# Substitutions in a minibinder against a bacterial YybH family protein

The starting design is a 69-residue helical minibinder that lays two helices across the strands of its target, a bacterial YybH family protein. Nothing here is measured in a lab: every structure and every outcome is a computed prediction.

Target sequence: MNKNKPLEANNPNEPATEGVERTAQEILAALLAKDSAKVNSYYAPDAVIATSGRPAARGGEAVSRAIRNDVADPNFKMSLSNEKTEVAGSGDLAYRRGAFTITFTNPQTKQAENAAGTYLTVFRKQADGSWKVVEDFGV

Starting design: PTIFDLIDRVFNRLLESPKITDEKFYEKSKKFPEFVKKNKLSPEPFPEEKFKKLEKEALKMVDKILSSN

This is the structural model for those sequences.
Amino acid sequence: MNKNKPLEANNPNEPATEGVERTAQEILAALLAKDSAKVNSYYAPDAVIATSGRPAARGGEAVSRAIRNDVADPNFKMSLSNEKTEVAGSGDLAYRRGAFTITFTNPQTKQAENAAGTYLTVFRKQADGSWKVVEDFGV
Amino acid sequence: PTIFDLIDRVFNRLLESPKITDEKFYEKSKKFPEFVKKNKLSPEPFPEEKFKKLEKEALKMVDKILSSN
């Protein structure tokens, strides 16, 4: 008999892994829809976005600007693969990593370019049970 | 093995430690991109010998973080 028993029915909290994965999919969907305000709403006020080769965006205004710049690019596209999510024993801290591909406009040549790399995103659970990004790295 | 195997090894060790705190997880997560850049890691597979060397180095970083303040 399989005993990979779900948690108690009287605990309505979403399992942490499922919450992080759903949040990540919502962020990607908002990003591809170019809804920068929605994307930004998933980032904690003290979040950092660090992309290889650029200064880090630290804090809400810098992060918001970085997101707006991405969605404003008419060539911007992104896809993710090989995703994995792991949650700390505390249940309120997690990482998600994978491979990405992006298309963007090279600011010097003004031509579309493709790039690929590895991402690592750190999530923290909020008091209301939702998840927000606190660190977002691309290399 | 790939960079994903390394990420999983390192961050799972961190997550499973009874000494883990939010700040220590943050500290490691901030240092990992630098480690990746320094060692020019990519999603492409690399030799097992290189993986073992990188794993040893990365786990030393985890141990330092877990033992610090």

On the binder's first helix, Phe4 lies against target residues including Arg97 and Gly98, Asp8 forms salt bridges with target Lys84 and Arg97, and Phe11 rests on target Tyr95 and Leu120. On the second, Phe25 meets target Leu93, Tyr95 and Val122, while Ser29 and Pro33 touch target Phe137.

Each variant is built on the working design, the best so far, and compared with it. All substitutions are in the binder.

## Isoleucine 7 to alanine, aspartate 8 to serine

Does this variant show enhanced predicted affinity? No, diminished. Ile7 packs against target Arg97, while Asp8 pairs with target Lys84 and Arg97 and hydrogen-bonds to Tyr95. The variant has no reliable pose, plausibly because the smaller side chains give up both packing and charge.

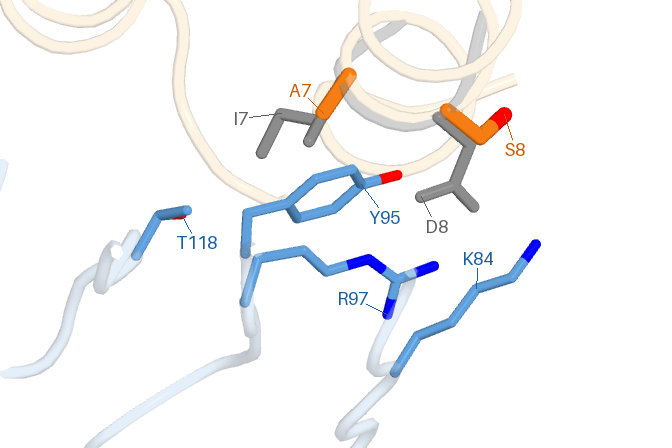
Aspartate 8 to serine and isoleucine 7 to alanine, overlaid on the earlier pose near target Lys84, Tyr95 and Arg97, with old side chains gray, new ones orange and target residues blue. Here and below, any dashes link polar atoms that lie close in one sampled model; some don't hold up in repeat predictions, and the text doesn't count them.

## Phenylalanine 4 to isoleucine, lysine 30 to glycine, phenylalanine 32 to arginine

How do these substitutions look for binding? Poor; predicted binding deteriorates, and the placement becomes uncertain. Of the original residues, only Phe4 has substantial contact, around target Arg97 and Gly98. Losing its ring may matter, but glycine could also loosen the second helix.

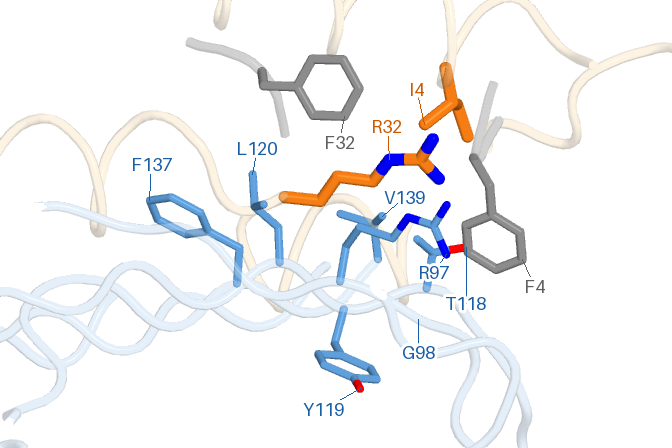
Phenylalanine 4 to isoleucine and phenylalanine 32 to arginine, overlaid on the earlier pose near target Arg97, Thr118 and Leu120.

## Isoleucine 3 to valine, serine 29 to glycine, proline 33 to phenylalanine

Is this variant expected to at least match the working design? Yes, and it surpasses it. Pro33 touches only target Phe137, whereas Phe33 spans Leu120, Phe137 and Val139, a hydrophobic patch suited to a ring. That probably outweighs Val3's fainter contact with target Thr118 and Gly29's loss of target Phe137, though no substitution is tested alone. All three carry forward.

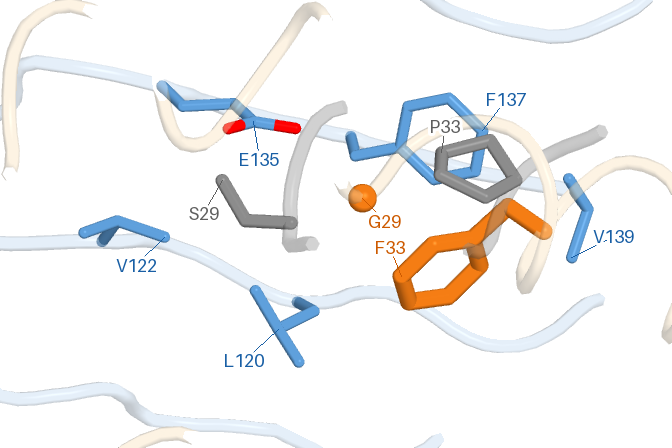
Proline 33 to phenylalanine and serine 29 to glycine, with target Leu120, Phe137 and Val139.

## Leucine 15 to lysine, phenylalanine 33 to methionine, proline 43 to isoleucine

Is modelled affinity enhanced here? No, it drops, and no dependable pose emerges. Leu15 lies on target Glu86, Ala88, Leu93 and Tyr95, a largely nonpolar surface that may suit lysine badly. The Phe33 ring also disappears, so the cause is ambiguous. Pro43 has little contact to lose.

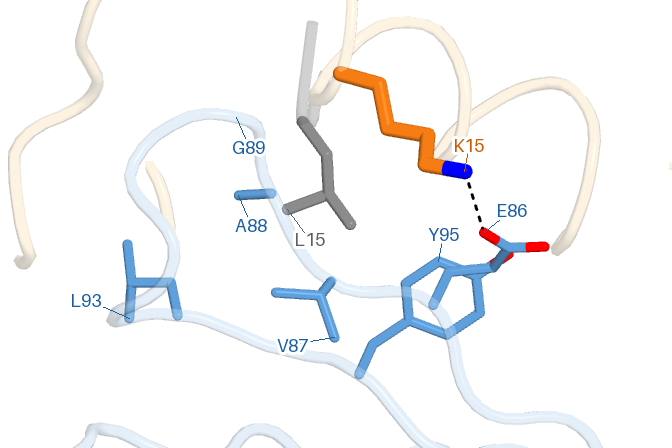
Leucine 15 to lysine, with target Glu86, Ala88, Leu93 and Tyr95.

## Leucine 15 to arginine, isoleucine 20 to alanine

What is the outlook for this pair? Poor; computed binding weakens. Ile20 only grazes target Leu93, so putting a charge into Leu15's nonpolar seat is the likelier cause. With the pose uncertain, that remains an inference.

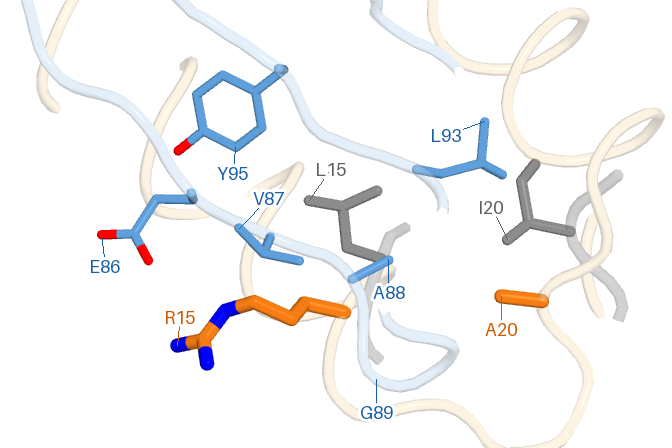
Leucine 15 to arginine and isoleucine 20 to alanine, with target Glu86, Ala88 and Leu93.

## Aspartate 8 to isoleucine, glutamate 27 to arginine

Does this variant keep up with the working design? No, its predicted binding falls far short, with no trustworthy pose. Glu27 has no lasting target contact. Isoleucine cannot reproduce Asp8's salt bridges to target Lys84 and Arg97 or its hydrogen bond to Tyr95, which suggests the carboxylate is important.

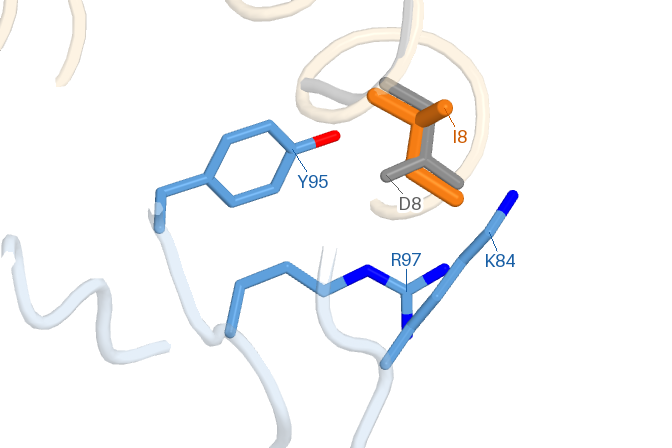
Aspartate 8 to isoleucine, overlaid on the earlier pose beside target Lys84, Tyr95 and Arg97.

## Phenylalanine 4 to leucine, aspartate 22 to proline

Does this pair enhance predicted affinity? Yes, it does. Leu4 retains target Asn82, Arg97 and Gly98, giving up Ala99, so a ring is not essential here. Pro22 trades a salt bridge with target Arg124 for packing on Arg124 and Val134, and may also steady the start of its helix. Either could be responsible, and both join the working design.

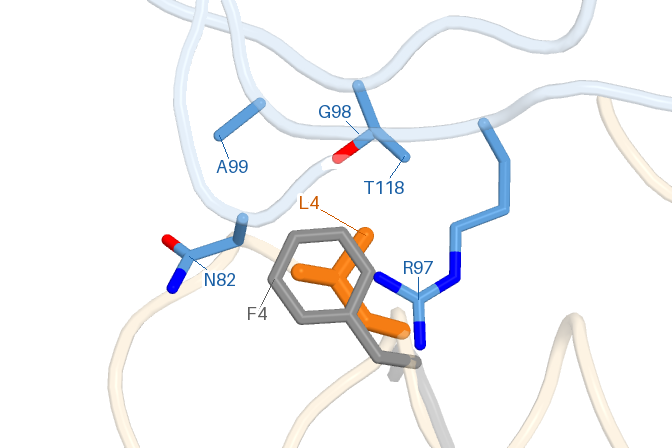
Phenylalanine 4 to leucine, with target Asn82, Arg97, Gly98 and Ala99.

## Lysine 30 to tryptophan

How does this substitution look for binding? Very poor; modelled binding deteriorates sharply. Lys30 just brushes target Phe137, and the tryptophan variant cannot be placed reliably. The contacts offer no explanation.

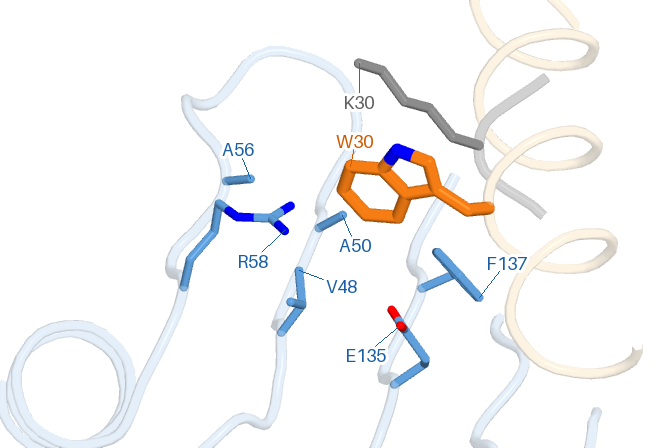
Lysine 30 to tryptophan, with target Val48, Ala50, Arg58 and Phe137.

## Phenylalanine 11 to tryptophan, proline 43 to asparagine

Does this variant hold the working design's level? No, it is predicted to fall far below. Trp11 keeps the packing on target Tyr95 and Leu120. Asn43 replaces contact with target Ala99 by hydrogen bonds to Thr118 and the Gly117 backbone, while binder Lys37 loses target Val139. These changes do not explain so large a drop; the bigger ring may fit awkwardly, or the loop may need proline's stiffness.

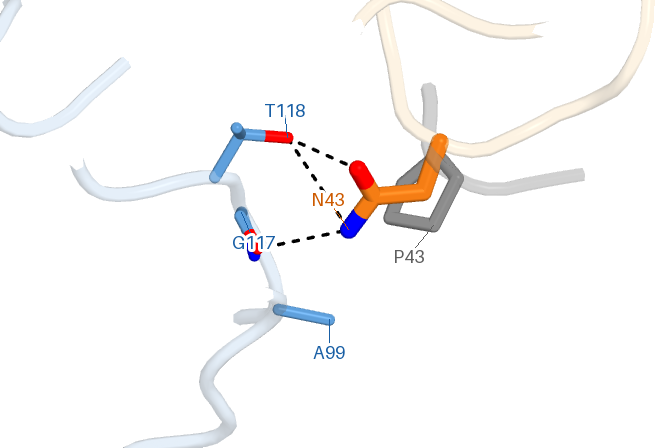
Proline 43 to asparagine, with target Ala99, Gly117 and Thr118.

## Lysine 28 to methionine, lysine 30 to tryptophan

Is computed affinity enhanced by this pair? Yes, and both substitutions carry forward. Where Lys30 hardly reaches target Phe137, Trp30 spreads its broad ring over Val48, Ala50, Arg58 and Phe137. Since tryptophan alone fares much worse, Met28 makes the difference, yet neither residue at position 28 steadily touches the target. Its effect may be indirect, through the binder's own helix.

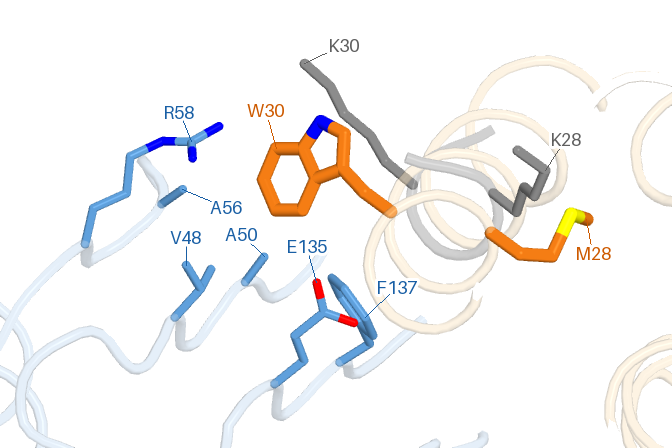
Lysine 30 to tryptophan and lysine 28 to methionine, with target Val48, Ala50, Arg58 and Phe137.

## Phenylalanine 32 to threonine

What are the prospects for this substitution? Promising: predicted binding improves, and Thr32 enters the working design. Phe32 scarcely meets target Leu120, but threonine packs against it. The smaller side chain may let the helix settle differently: binder Pro22 gains target Leu93 and binder Lys37 gains target Ser52, although the first helix sheds some contacts.

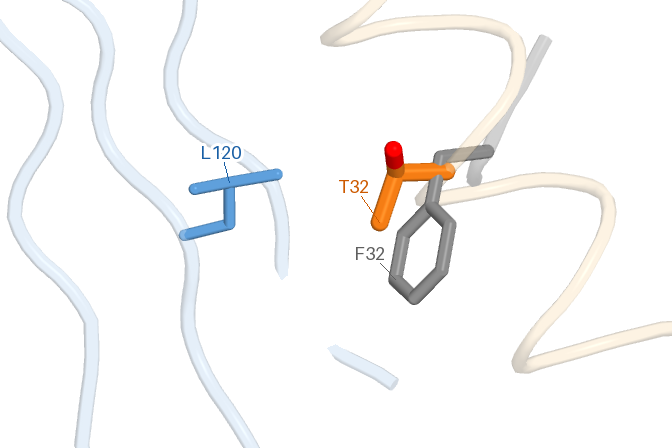
Phenylalanine 32 to threonine, with target Leu120.

## Isoleucine 7 to threonine, serine 67 to asparagine

Is this variant at least as good as the working design? Yes, predicted binding is about equal, and the working design stays unchanged. Thr7, branched like isoleucine, preserves the packing on target Arg97. Position 67 has no steady target contact either way.

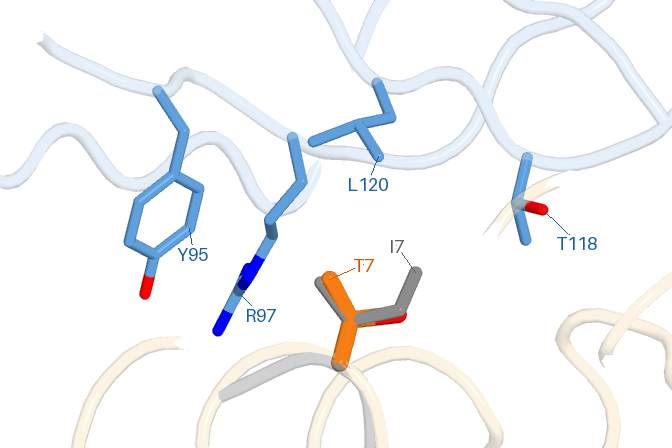
Isoleucine 7 to threonine, with target Tyr95, Arg97 and Leu120.

## Isoleucine 7 to alanine, asparagine 12 to aspartate

Does expected affinity rise with this pair? No, it is greatly diminished. Ala7 no longer reaches target Arg97. Asn12 only skims target Tyr95, but Asp12 brings a negative charge close to target Glu86. Binder Asp8 also loses its hydrogen bond to target Tyr95. Lost packing and repulsion may both contribute.

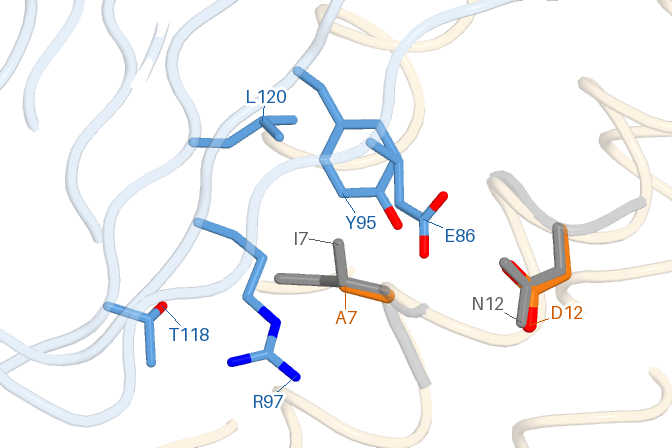
Isoleucine 7 to alanine and asparagine 12 to aspartate, with target Glu86, Tyr95 and Arg97.

## Tyrosine 26 to glutamate, phenylalanine 33 to methionine

How does binding look with these two? Very poor; the prediction is much weaker. Tyr26 covers target Leu93, Val122, Val134 and Glu135 and hydrogen-bonds to Arg124. Glu26 gains a salt bridge to that arginine but abandons the hydrophobic residues and sits near the like-charged Glu135. Met33 still reaches target Phe137 and Val139, so position 26 seems the likelier cause, though both variants containing Met33 fare worse.

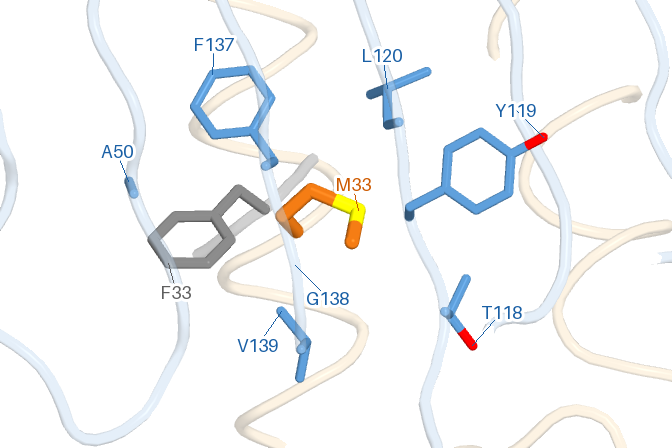
Phenylalanine 33 to methionine, with target Leu120, Phe137 and Val139.

## Phenylalanine 11 to valine, leucine 15 to arginine

Does this variant measure up to the working design? No, modelled binding falls far short. Val11 keeps target Tyr95 but loses Leu120. Arg15 forms a salt bridge with target Glu86 while giving up Leu15's contact with Ala88. The new charge pair apparently cannot make up for the lost nonpolar packing.

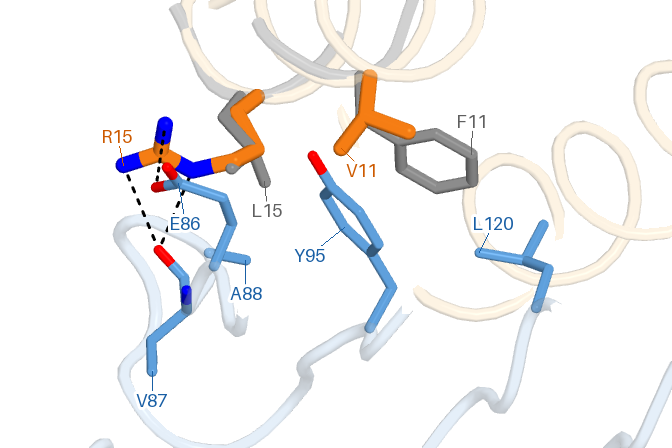
Leucine 15 to arginine and phenylalanine 11 to valine, with target Glu86, Ala88, Tyr95 and Leu120.

## Asparagine 12 to isoleucine, leucine 15 to phenylalanine, tryptophan 30 to lysine

Does this combination enhance predicted affinity? No, it is far lower. Lys30 surrenders the tryptophan's broad footprint and only brushes target Glu135 and Phe137, probably the main cost. Ile12 has no steady contact. Phe15 adds target Val87 and Tyr95, but binder Phe25 loses that tyrosine, so crowding may contribute.

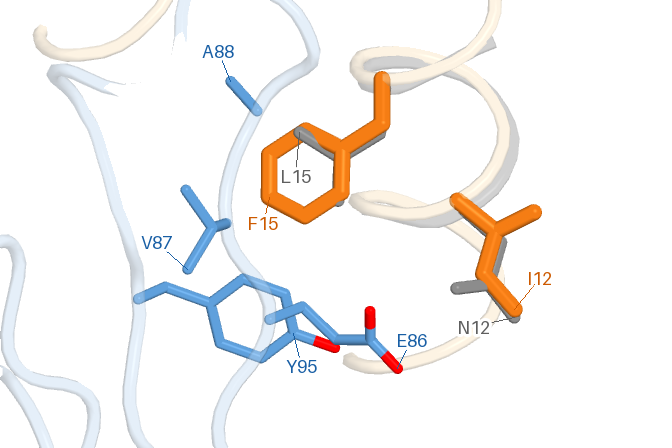
Leucine 15 to phenylalanine and asparagine 12 to isoleucine, with target Glu86, Val87, Ala88 and Tyr95.

## What this target wants from a binder

The best design overall carries Val3, Leu4, Pro22, Met28, Gly29, Trp30, Thr32 and Phe33. Its interface is modelled with confidence, and its predicted binding is far better than the starting design's.

Final design: PTVLDLIDRVFNRLLESPKITPEKFYEMGWKTFEFVKKNKLSPEPFPEEKFKKLEKEALKMVDKILSSN

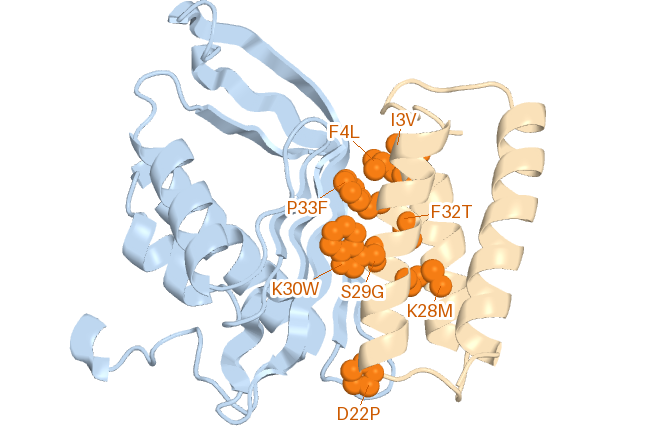
The final complex, with the target pale blue, the binder pale orange and side chains that differ from the start as orange spheres.

On the first helix, the predictions favor an acidic residue at position 8, facing target Lys84 and Arg97. Around it they favor leucine at 4, isoleucine or threonine at 7, phenylalanine at 11 over target Tyr95 and Leu120, and leucine at 15 beside target Ala88.

On the second helix, they favor aromatic coverage: Phe25 and Tyr26 over target Leu93 and Val122, and Trp30 and Phe33 around target Ala50 and Phe137. Trp30 helps only when accompanied by Met28. Compact Pro22 and Thr32 complete this face.

The predictions argue against removing the charge at 8, shrinking 7 to alanine, placing an acid at 12 near target Glu86, and trading packing at 15 or 26 for a salt bridge. These cautions are inferences, since each comes from variants with several substitutions.